Designing a minibinder against a DUF559 domain-containing protein

The target is a DUF559 domain-containing protein from the bacterial family Intrasporangiaceae, and the sequence used here may represent just one domain of it. The binding site includes a helix carrying His13, Ala14, Ala17 and Val18, the loop that follows from Asp20 through Leu28, and nearby residues such as Trp8, Val31, Leu46 and Val64. It is largely hydrophobic, with some charged side chains and accessible backbone groups.

The target sequence is: MLLAHPTWIASHHAALAVQDLPLFGVDLSVVDVAAAVRGCRIRQGLHMHVAAPGHLDQADRGSVRAVPVAAACVLTATRSGLEAGVVAMDAALRRHLTTREQLTEALALPGARFGVGLARGAIELADPQAESPGESRTRLLLSGAGFEVRSQVTITDDGGDIGRVDFLVGGRVVVEFDGLVKYDGANGKMELAREKVREDRLRSAGYAVVRLTWADLNHPDRVIAKVRRGLAAAA

The starting binder, a helical protein of 78 residues, is: MSLDALMAAIQAQLFLQYPDISADEAAQKVVDAMVADGETPEKARRLVRRVRRRNRRRGGSDEDYRQGLHRALTRYFR

Modelled complex:
């Protein structure tokens, strides 16, 4: 992507984007780059950083000119917060683009110092089982509220596997993030029918089922109340 | 590639990877980035439409479309 001009490489959330990693909670008006410069701002919306030792050399060996993925994740967490960091780290770990060791090593970057606590927290909370930003956000919300949360749990009944659920809370409440994208493809009608059958089987097996949308995640108290009602009902 | 084209390319990638931005809005940013690089609007729109048609033939979601646009943009600026 940025390979046509070797003087600059993408950094922070720009490095995530050019490497096809998900974003959330970042400032879309800001482009961060790293270069062999003293870090002067060239224009509004462009943040130029002094490249860390070896980052320019390492980028020349890749297909995308960006800081290493671990650096991109950590720097994004320091700039844009815990949620932004976890969304990126979940995806990066799931895709084997980085490791927890590499993420931890990136905490030592000079550019990370004024947010290292956020980045460290994101590393601790990162979980490669999350398959989308919505799942990452849901997990953070539920875990932050103190619920016992298991991810990607296969539920069975007398008839065999019902299916894999996003989250099982307290062993009794199935919580699923139902992004609108899931039903907007050409296969959406068939997928909706399968989800209804699966949901009915889960309820018949004694589970409460809570389905969440993007809008729900902006109202944590409502989500927590739904889950608590589910826990009470399944008791 | 000029600095303006570089910034526009990165901006397009930001929009492609942000889940609350519609796929069509992100696609427009891809067109804008190619135009900033000196490409004609007609040719830029043709690329975006080709990715959309290919995605629809496969039964792909909007997320699949975004990934196709990401690959196309990366290839264009290679």
């Amino acid at each position: 992507m940025l390979l046509a001009h070797p003087t600059w490489i993408a950094s922070h959330h720009a490095a995530l984007a050019v490497q096809d990693l998900p974003l959330f909670g970042v400032d879309l008006s800001v482009v961060d780059v790293a270069a062999a410069v003293r870090g002067c701002r060239i224009r509004q919306g462009l943040h130029m950083h002094v490249a860390a030792p070896g980052h320019l050399d390492q980028a020349d060996r890749g297909s995308v000119r960006a800081v290493p993925v671990a650096a991109a994740c950590v720097l994004t967490a320091t700039r844009s917060g815990l949620e932004a960091g976890v969304v990126a780290m979940d995806a990066a770990l799931r895709r084997h683009l980085t490791t927890r060791e590499q993420l931890t090593e990136a905490l030592a970057l000079p550019g990370a110092r004024f947010g290292v606590g956020l980045a460290r927290g994101a590393i601790e909370l990162a979980d490669p089982q999350a398959e989308s930003p919505g799942e990452s956000r849901t997990r953070l919300l539920l875990s932050g509220a103190g619920f016992e949360v298991r991810s990607q749990v296969t539920i069975t009944d007398d008839g065999g596997d019902i299916g894999r659920v996003d989250f099982l809370v307290g062993g009794r409440v199935v919580v699923e993030f139902d992004g609108l994208v899931k039903y907007d493809g050409a296969n959406g009608k068939m997928e909706l029918a399968r989800e209804k059958v699966r949901e009915d089987r889960l309820r018949s097996a004694g589970y409460a089922v809570v389905r969440l949308t993007w809008a729900d995640l902006n109202h944590p108290d409502r989500v927590i109340a739904k889950v608590r009602r589910g826990l009470a009902a399944a008791a | 590639m000029s600095l303006d084209a570089l910034m526009a390319a990165i901006q397009a990638q930001l929009f492609l990877q942000y889940p609350d931005i519609s796929a069509d809005e992100a696609a427009q940013k891809v067109v804008d980035a190619m135009v900033a690089d000196g490409e004609t609007p007609e040719k830029a729109r043709r690329l975006v439409r080709r990715v959309r048609r290919r995605n629809r033939r496969r039964g792909g979601s909007d997320e699949d479309y975004r990934q196709g646009l990401h690959r196309a943009l990366t290839r264009y600026f290679r």

Every structure here is a model, and every statement about binding is a prediction drawn from the modeled interface, with nothing measured. Each candidate adds one mutation to the baseline, the best design so far, and is compared with it.

What happens on changing the binder's phenylalanine 15 to lysine, in the first helix, where the ring rests against the target's Leu28? The candidate is predicted to bind far worse, and the baseline stands. No reliable bound arrangement emerges, so there are no new contacts to inspect. A flexible, charged lysine is probably a poor substitute for a ring that covers a leucine.

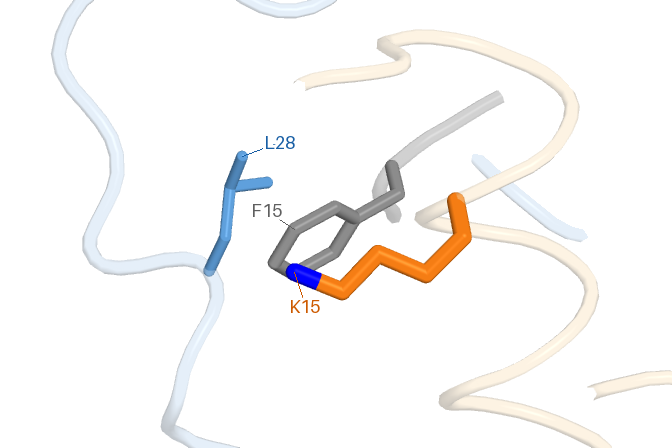
Phenylalanine 15 to lysine is shown beside the target's Leu28, with the old side chain gray, the new one orange and target residues blue. Throughout, dashed lines are the polar contacts of just the one model drawn; the text counts only contacts that most of the models share.

The binder's Phe77, at the end of the fourth helix, has no consistent contact with the target, so what comes of phenylalanine 77 to methionine? Predicted affinity rises sharply, and this candidate becomes the baseline. The methionine only grazes the target's Met1, while binder Leu14 loses contact with target Ala17 and binder Ile21 with target Leu28. These contacts do not explain the gain.

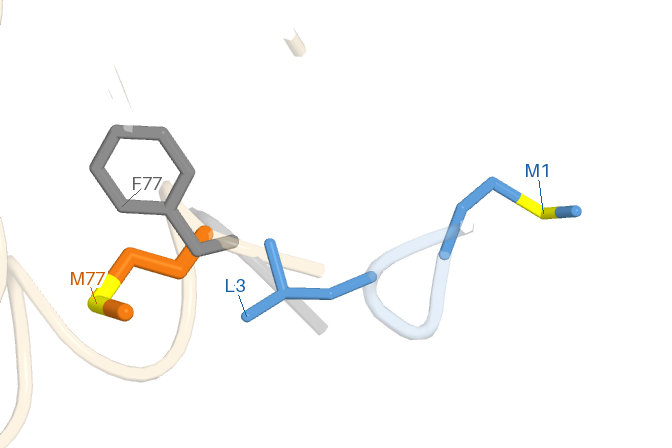
Phenylalanine 77 to methionine is shown with the target's Met1 and Leu3.

How does leucine 14 to glutamine fare, given that this first-helix leucine sits among the target's His13, Ala14, Leu23 and Leu28? Predicted affinity falls steeply, and the mutation is dropped. The model cannot place the binder with confidence. Glutamine is close to leucine in size, but its amide needs hydrogen-bond partners that this mostly nonpolar pocket probably cannot supply.

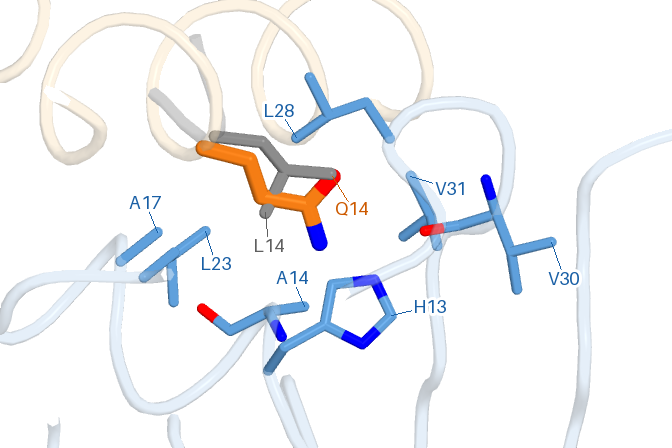
Leucine 14 to glutamine is shown with target residues including His13, Ala14, Leu23 and Leu28.

And what of leucine 14 to phenylalanine, which offers the same pocket an aromatic ring? This candidate is also predicted to bind far worse, so the leucine stays. The binder adopts another pose, with its Phe14 against the target's Leu140, Leu141 and Pro220. Together, the two substitutions suggest that the original pocket needs both a nonpolar side chain and the right shape.

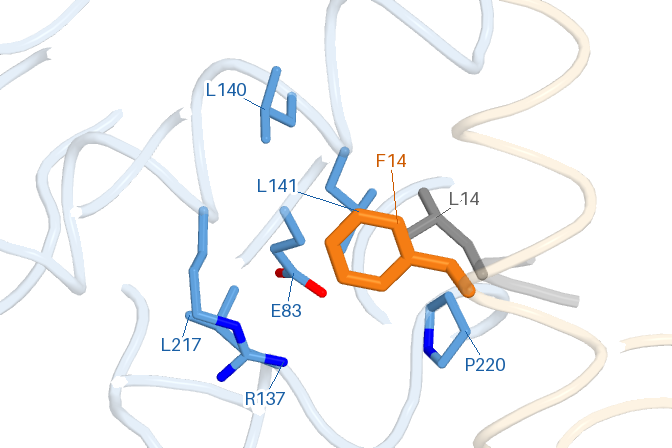
Leucine 14 to phenylalanine is shown with target residues including Leu140, Leu141 and Pro220.

Early in the first helix, the binder's Leu6 leans on the target's Trp8, so what does leucine 6 to tyrosine do? The candidate is predicted to bind better and takes over as the baseline. Tyrosine keeps the same partner, and its flat ring plausibly offers the tryptophan a broader surface than leucine does.

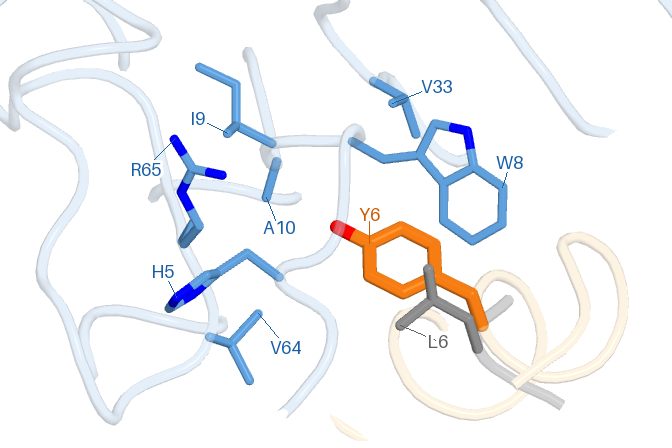
Leucine 6 to tyrosine is shown with target residues including Trp8 and Val33.

One helical turn along, the binder's Ile10 lies against the target's Ala14 and Val31; what is the effect of isoleucine 10 to histidine? Predicted affinity falls, and the baseline is unchanged. The binder takes a different pose, in which the histidine meets the target's Glu83 and Leu140. A polar ring probably fits the small aliphatic patch less well than isoleucine.

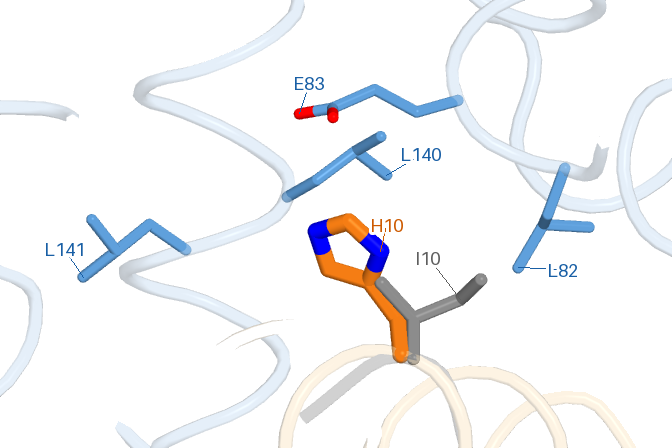
Isoleucine 10 to histidine is shown with the target's Leu82, Glu83, Leu140 and Leu141.

At the end of the first helix, the binder's Gln17 touches the target's Ala17, Asp20, Leu21 and Leu23, hydrogen bonding to Asp20 and, backbone to backbone, to Leu23. What follows from glutamine 17 to aspartate? The candidate is predicted to bind much worse and is set aside. No dependable pose is found. Aspartate is shorter, cannot normally donate a side-chain hydrogen bond, and would put a negative charge beside the target's Asp20, all likely penalties.

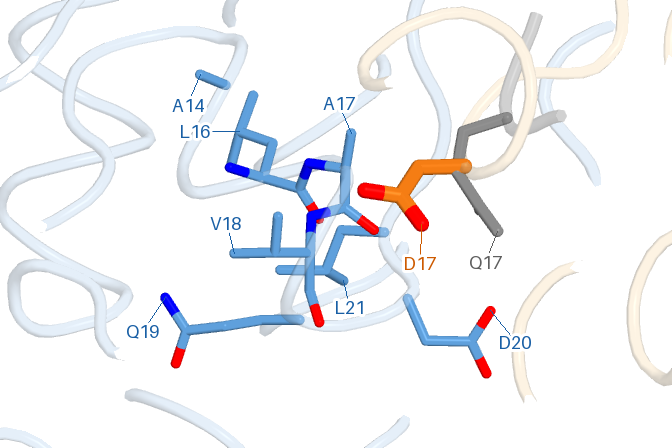
Glutamine 17 to aspartate is shown with target residues including Ala17, Asp20 and Leu21.

How about glutamine 13 to tyrosine, at a first-helix position that touches the target's Val18? Predicted affinity rises, giving a new baseline that carries Tyr13 along with Tyr6 and Met77. The ring lies against the target's Ala17, Val18 and Val64, and the binder's Gln17 gains a hydrogen bond to the backbone of target Leu21. Covering more of this nonpolar surface is the likely benefit.

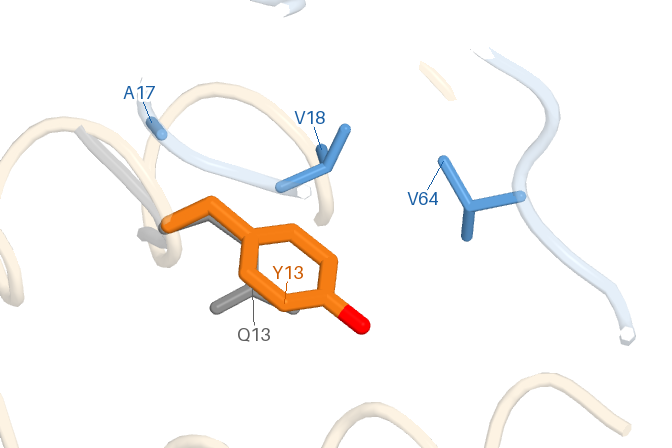
Glutamine 13 to tyrosine is shown with the target's Ala17, Val18 and Val64.

In the fourth helix, the binder's Asp62 sits near a like charge, the target's Asp184, so what does aspartate 62 to tryptophan change? Predicted affinity stays about level, and the baseline keeps its aspartate. The charge pairing disappears, but the tryptophan finds no lasting partner. The repulsion may be weak to begin with, perhaps because water screens it.

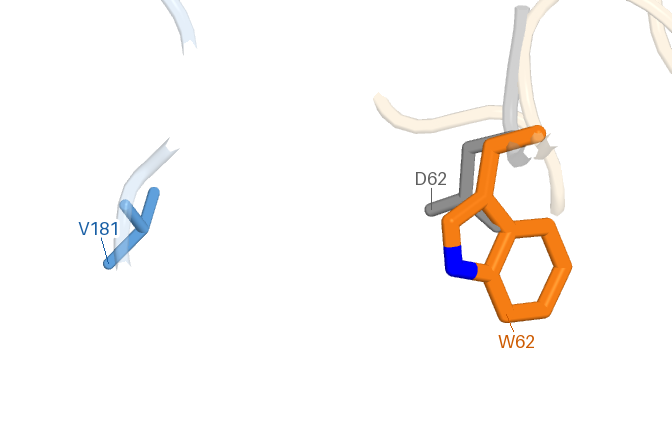
Aspartate 62 to tryptophan is shown with the target's Val181.

Just past the first helix, the binder's Tyr18 nestles against the target's Leu23, Phe24, Val26 and Leu28 and hydrogen bonds to the backbone of Gly25. Where does tyrosine 18 to glutamate lead? Predicted affinity falls a long way, so the tyrosine is retained. Glutamate touches only Leu28, the bond to Gly25 is gone, and the binder's Gln17 loses its bond to target Leu21. The target's loop appears to need the ring for packing and the hydroxyl as a donor, and glutamate provides neither.

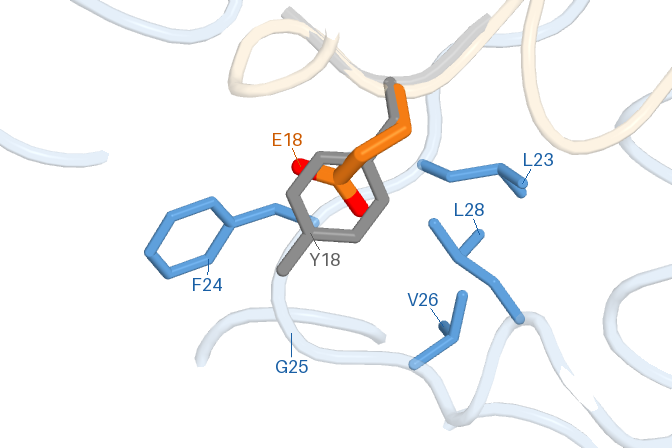
Tyrosine 18 to glutamate is shown with the target's Leu23, Phe24, Gly25, Val26 and Leu28.

The binder's C-terminal Arg78 just brushes the target's Ser63; does arginine 78 to histidine make a difference? The candidate is predicted to bind about as well as the baseline, which stays in place. Histidine rests against the target's Gly62 instead. Trading one peripheral contact for another at a chain end probably matters little.

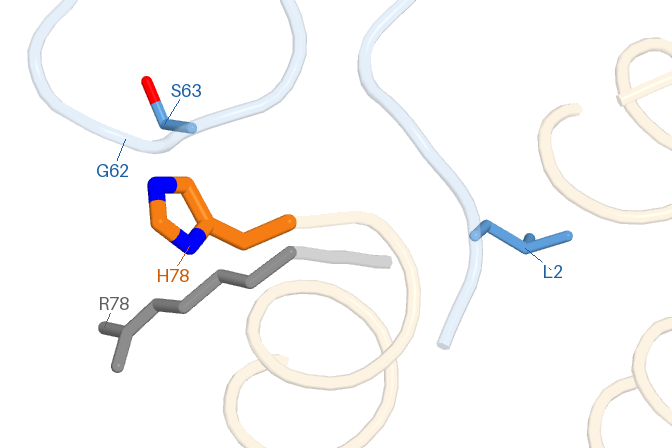
Arginine 78 to histidine is shown with the target's Leu2, Gly62 and Ser63.

Returning to the binder residue that covers the target's Ala14 and Val31, what does isoleucine 10 to proline bring? The candidate is predicted to bind far worse and is discarded. The model settles on no trustworthy complex. Like histidine, proline gives up isoleucine's fit to the patch, and it also lacks the backbone NH that a helix needs, which may explain the larger loss.

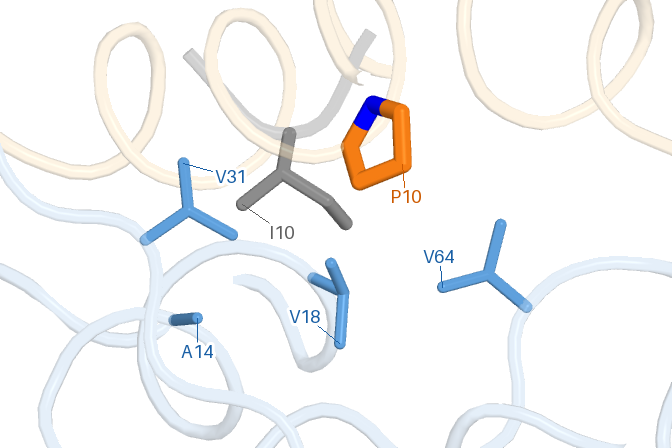
Isoleucine 10 to proline is shown with the target's Ala14, Val18, Val31 and Val64.

What about serine 2 to isoleucine, just ahead of the first helix, where the serine makes glancing contact with the target's Trp8? Predicted affinity falls, and the serine is kept. Isoleucine hardly reaches the target's Leu2, while the binder's Asp4 loses a salt bridge to target Arg43 and its Tyr13 loses contact with target Val64. Serine often caps the start of a helix, so replacing it may unsettle the residues that follow.

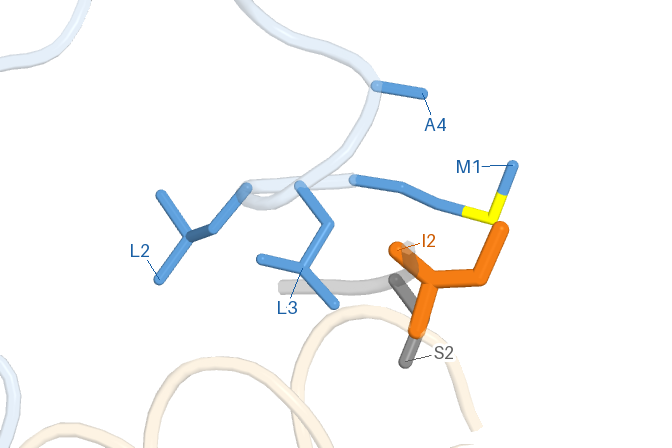
Serine 2 to isoleucine is shown with the target's Met1, Leu2, Leu3 and Ala4.

From the fourth helix, the binder's His70 hydrogen bonds to the backbone of the target's Ala17 and touches Val18 and Asp20. How does histidine 70 to proline turn out? The candidate is predicted to bind much worse, leaving the baseline as it is. No convincing bound pose appears. Proline removes the hydrogen bond and probably distorts the helix, and this candidate cannot separate the two effects.

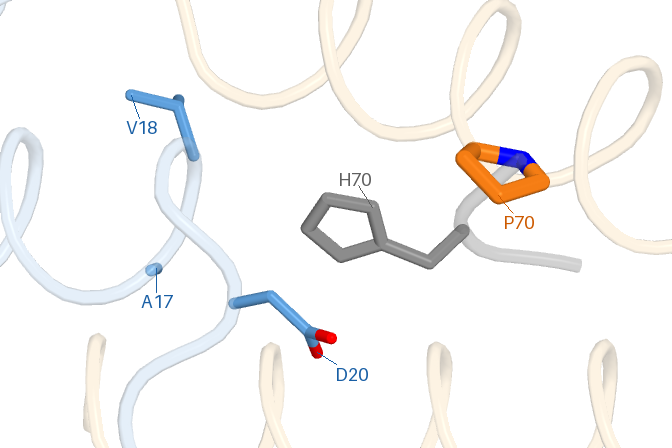
Histidine 70 to proline is shown with the target's Ala17, Val18 and Asp20.

What results from glutamine 17 to arginine, where the binder's glutamine now hydrogen bonds to the target's Asp20 and the backbones of Leu21 and Leu23? Predicted affinity is essentially unchanged, so the baseline keeps glutamine. Arginine preserves the packing and the Leu23 bond and forms a salt bridge with Asp20, but lacks the Leu21 bond. Elsewhere, binder His70 gains a bond to the backbone of target Val18, binder Thr74 and Arg78 engage target Ser63, and binder Tyr6 loses a contact with target Val33. The gains and losses may cancel. Set beside the aspartate result, this suggests that the position suits a long hydrogen-bond donor.

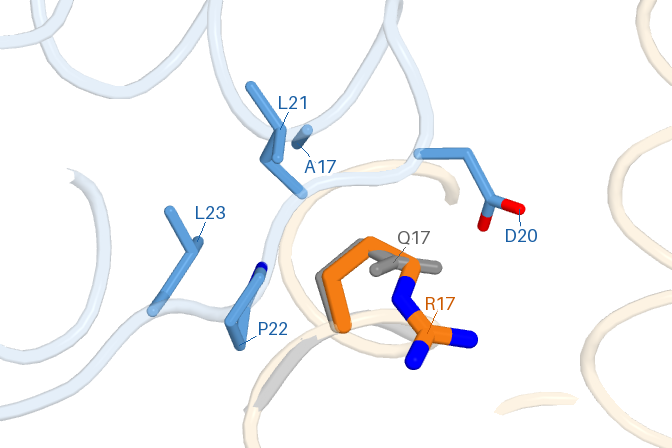
Glutamine 17 to arginine is shown with the target's Ala17, Asp20, Leu21, Pro22 and Leu23.

The best design overall combines phenylalanine 77 to methionine, leucine 6 to tyrosine and glutamine 13 to tyrosine. It is predicted to bind far better than the start, with a confidently modeled interface in which the binder's Met77 now lies against the target's Val64.

Its sequence is: MSLDAYMAAIQAYLFLQYPDISADEAAQKVVDAMVADGETPEKARRLVRRVRRRNRRRGGSDEDYRQGLHRALTRYMR

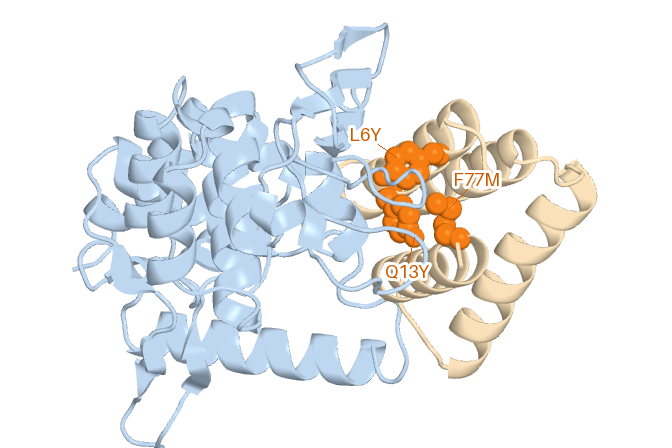
The final complex is shown with the target pale blue, the binder pale orange and the side chains that differ from the start as orange spheres.

For this target, the predictions favor a binder whose first helix presents a closely fitted hydrophobic face. Ile10 and Leu14 supply aliphatic side chains at its center, Phe15 covers the target's Leu28, and tyrosines at positions 6 and 13 extend the face toward the target's Trp8 and Val64. Along the target's loop, the models favor Tyr18 for its ring and hydroxyl, and a long donor, glutamine or arginine, at position 17 facing the target's Asp20. They also favor keeping Ser2 and His70 and using methionine at 77, though the reason for that methionine's advantage is unclear. Positions 62 and 78 tolerate the changes tried without benefiting. The predictions argue against polar or charged residues on the hydrophobic face, phenylalanine at 14, acidic residues at 17 or 18, and proline within either contacting helix.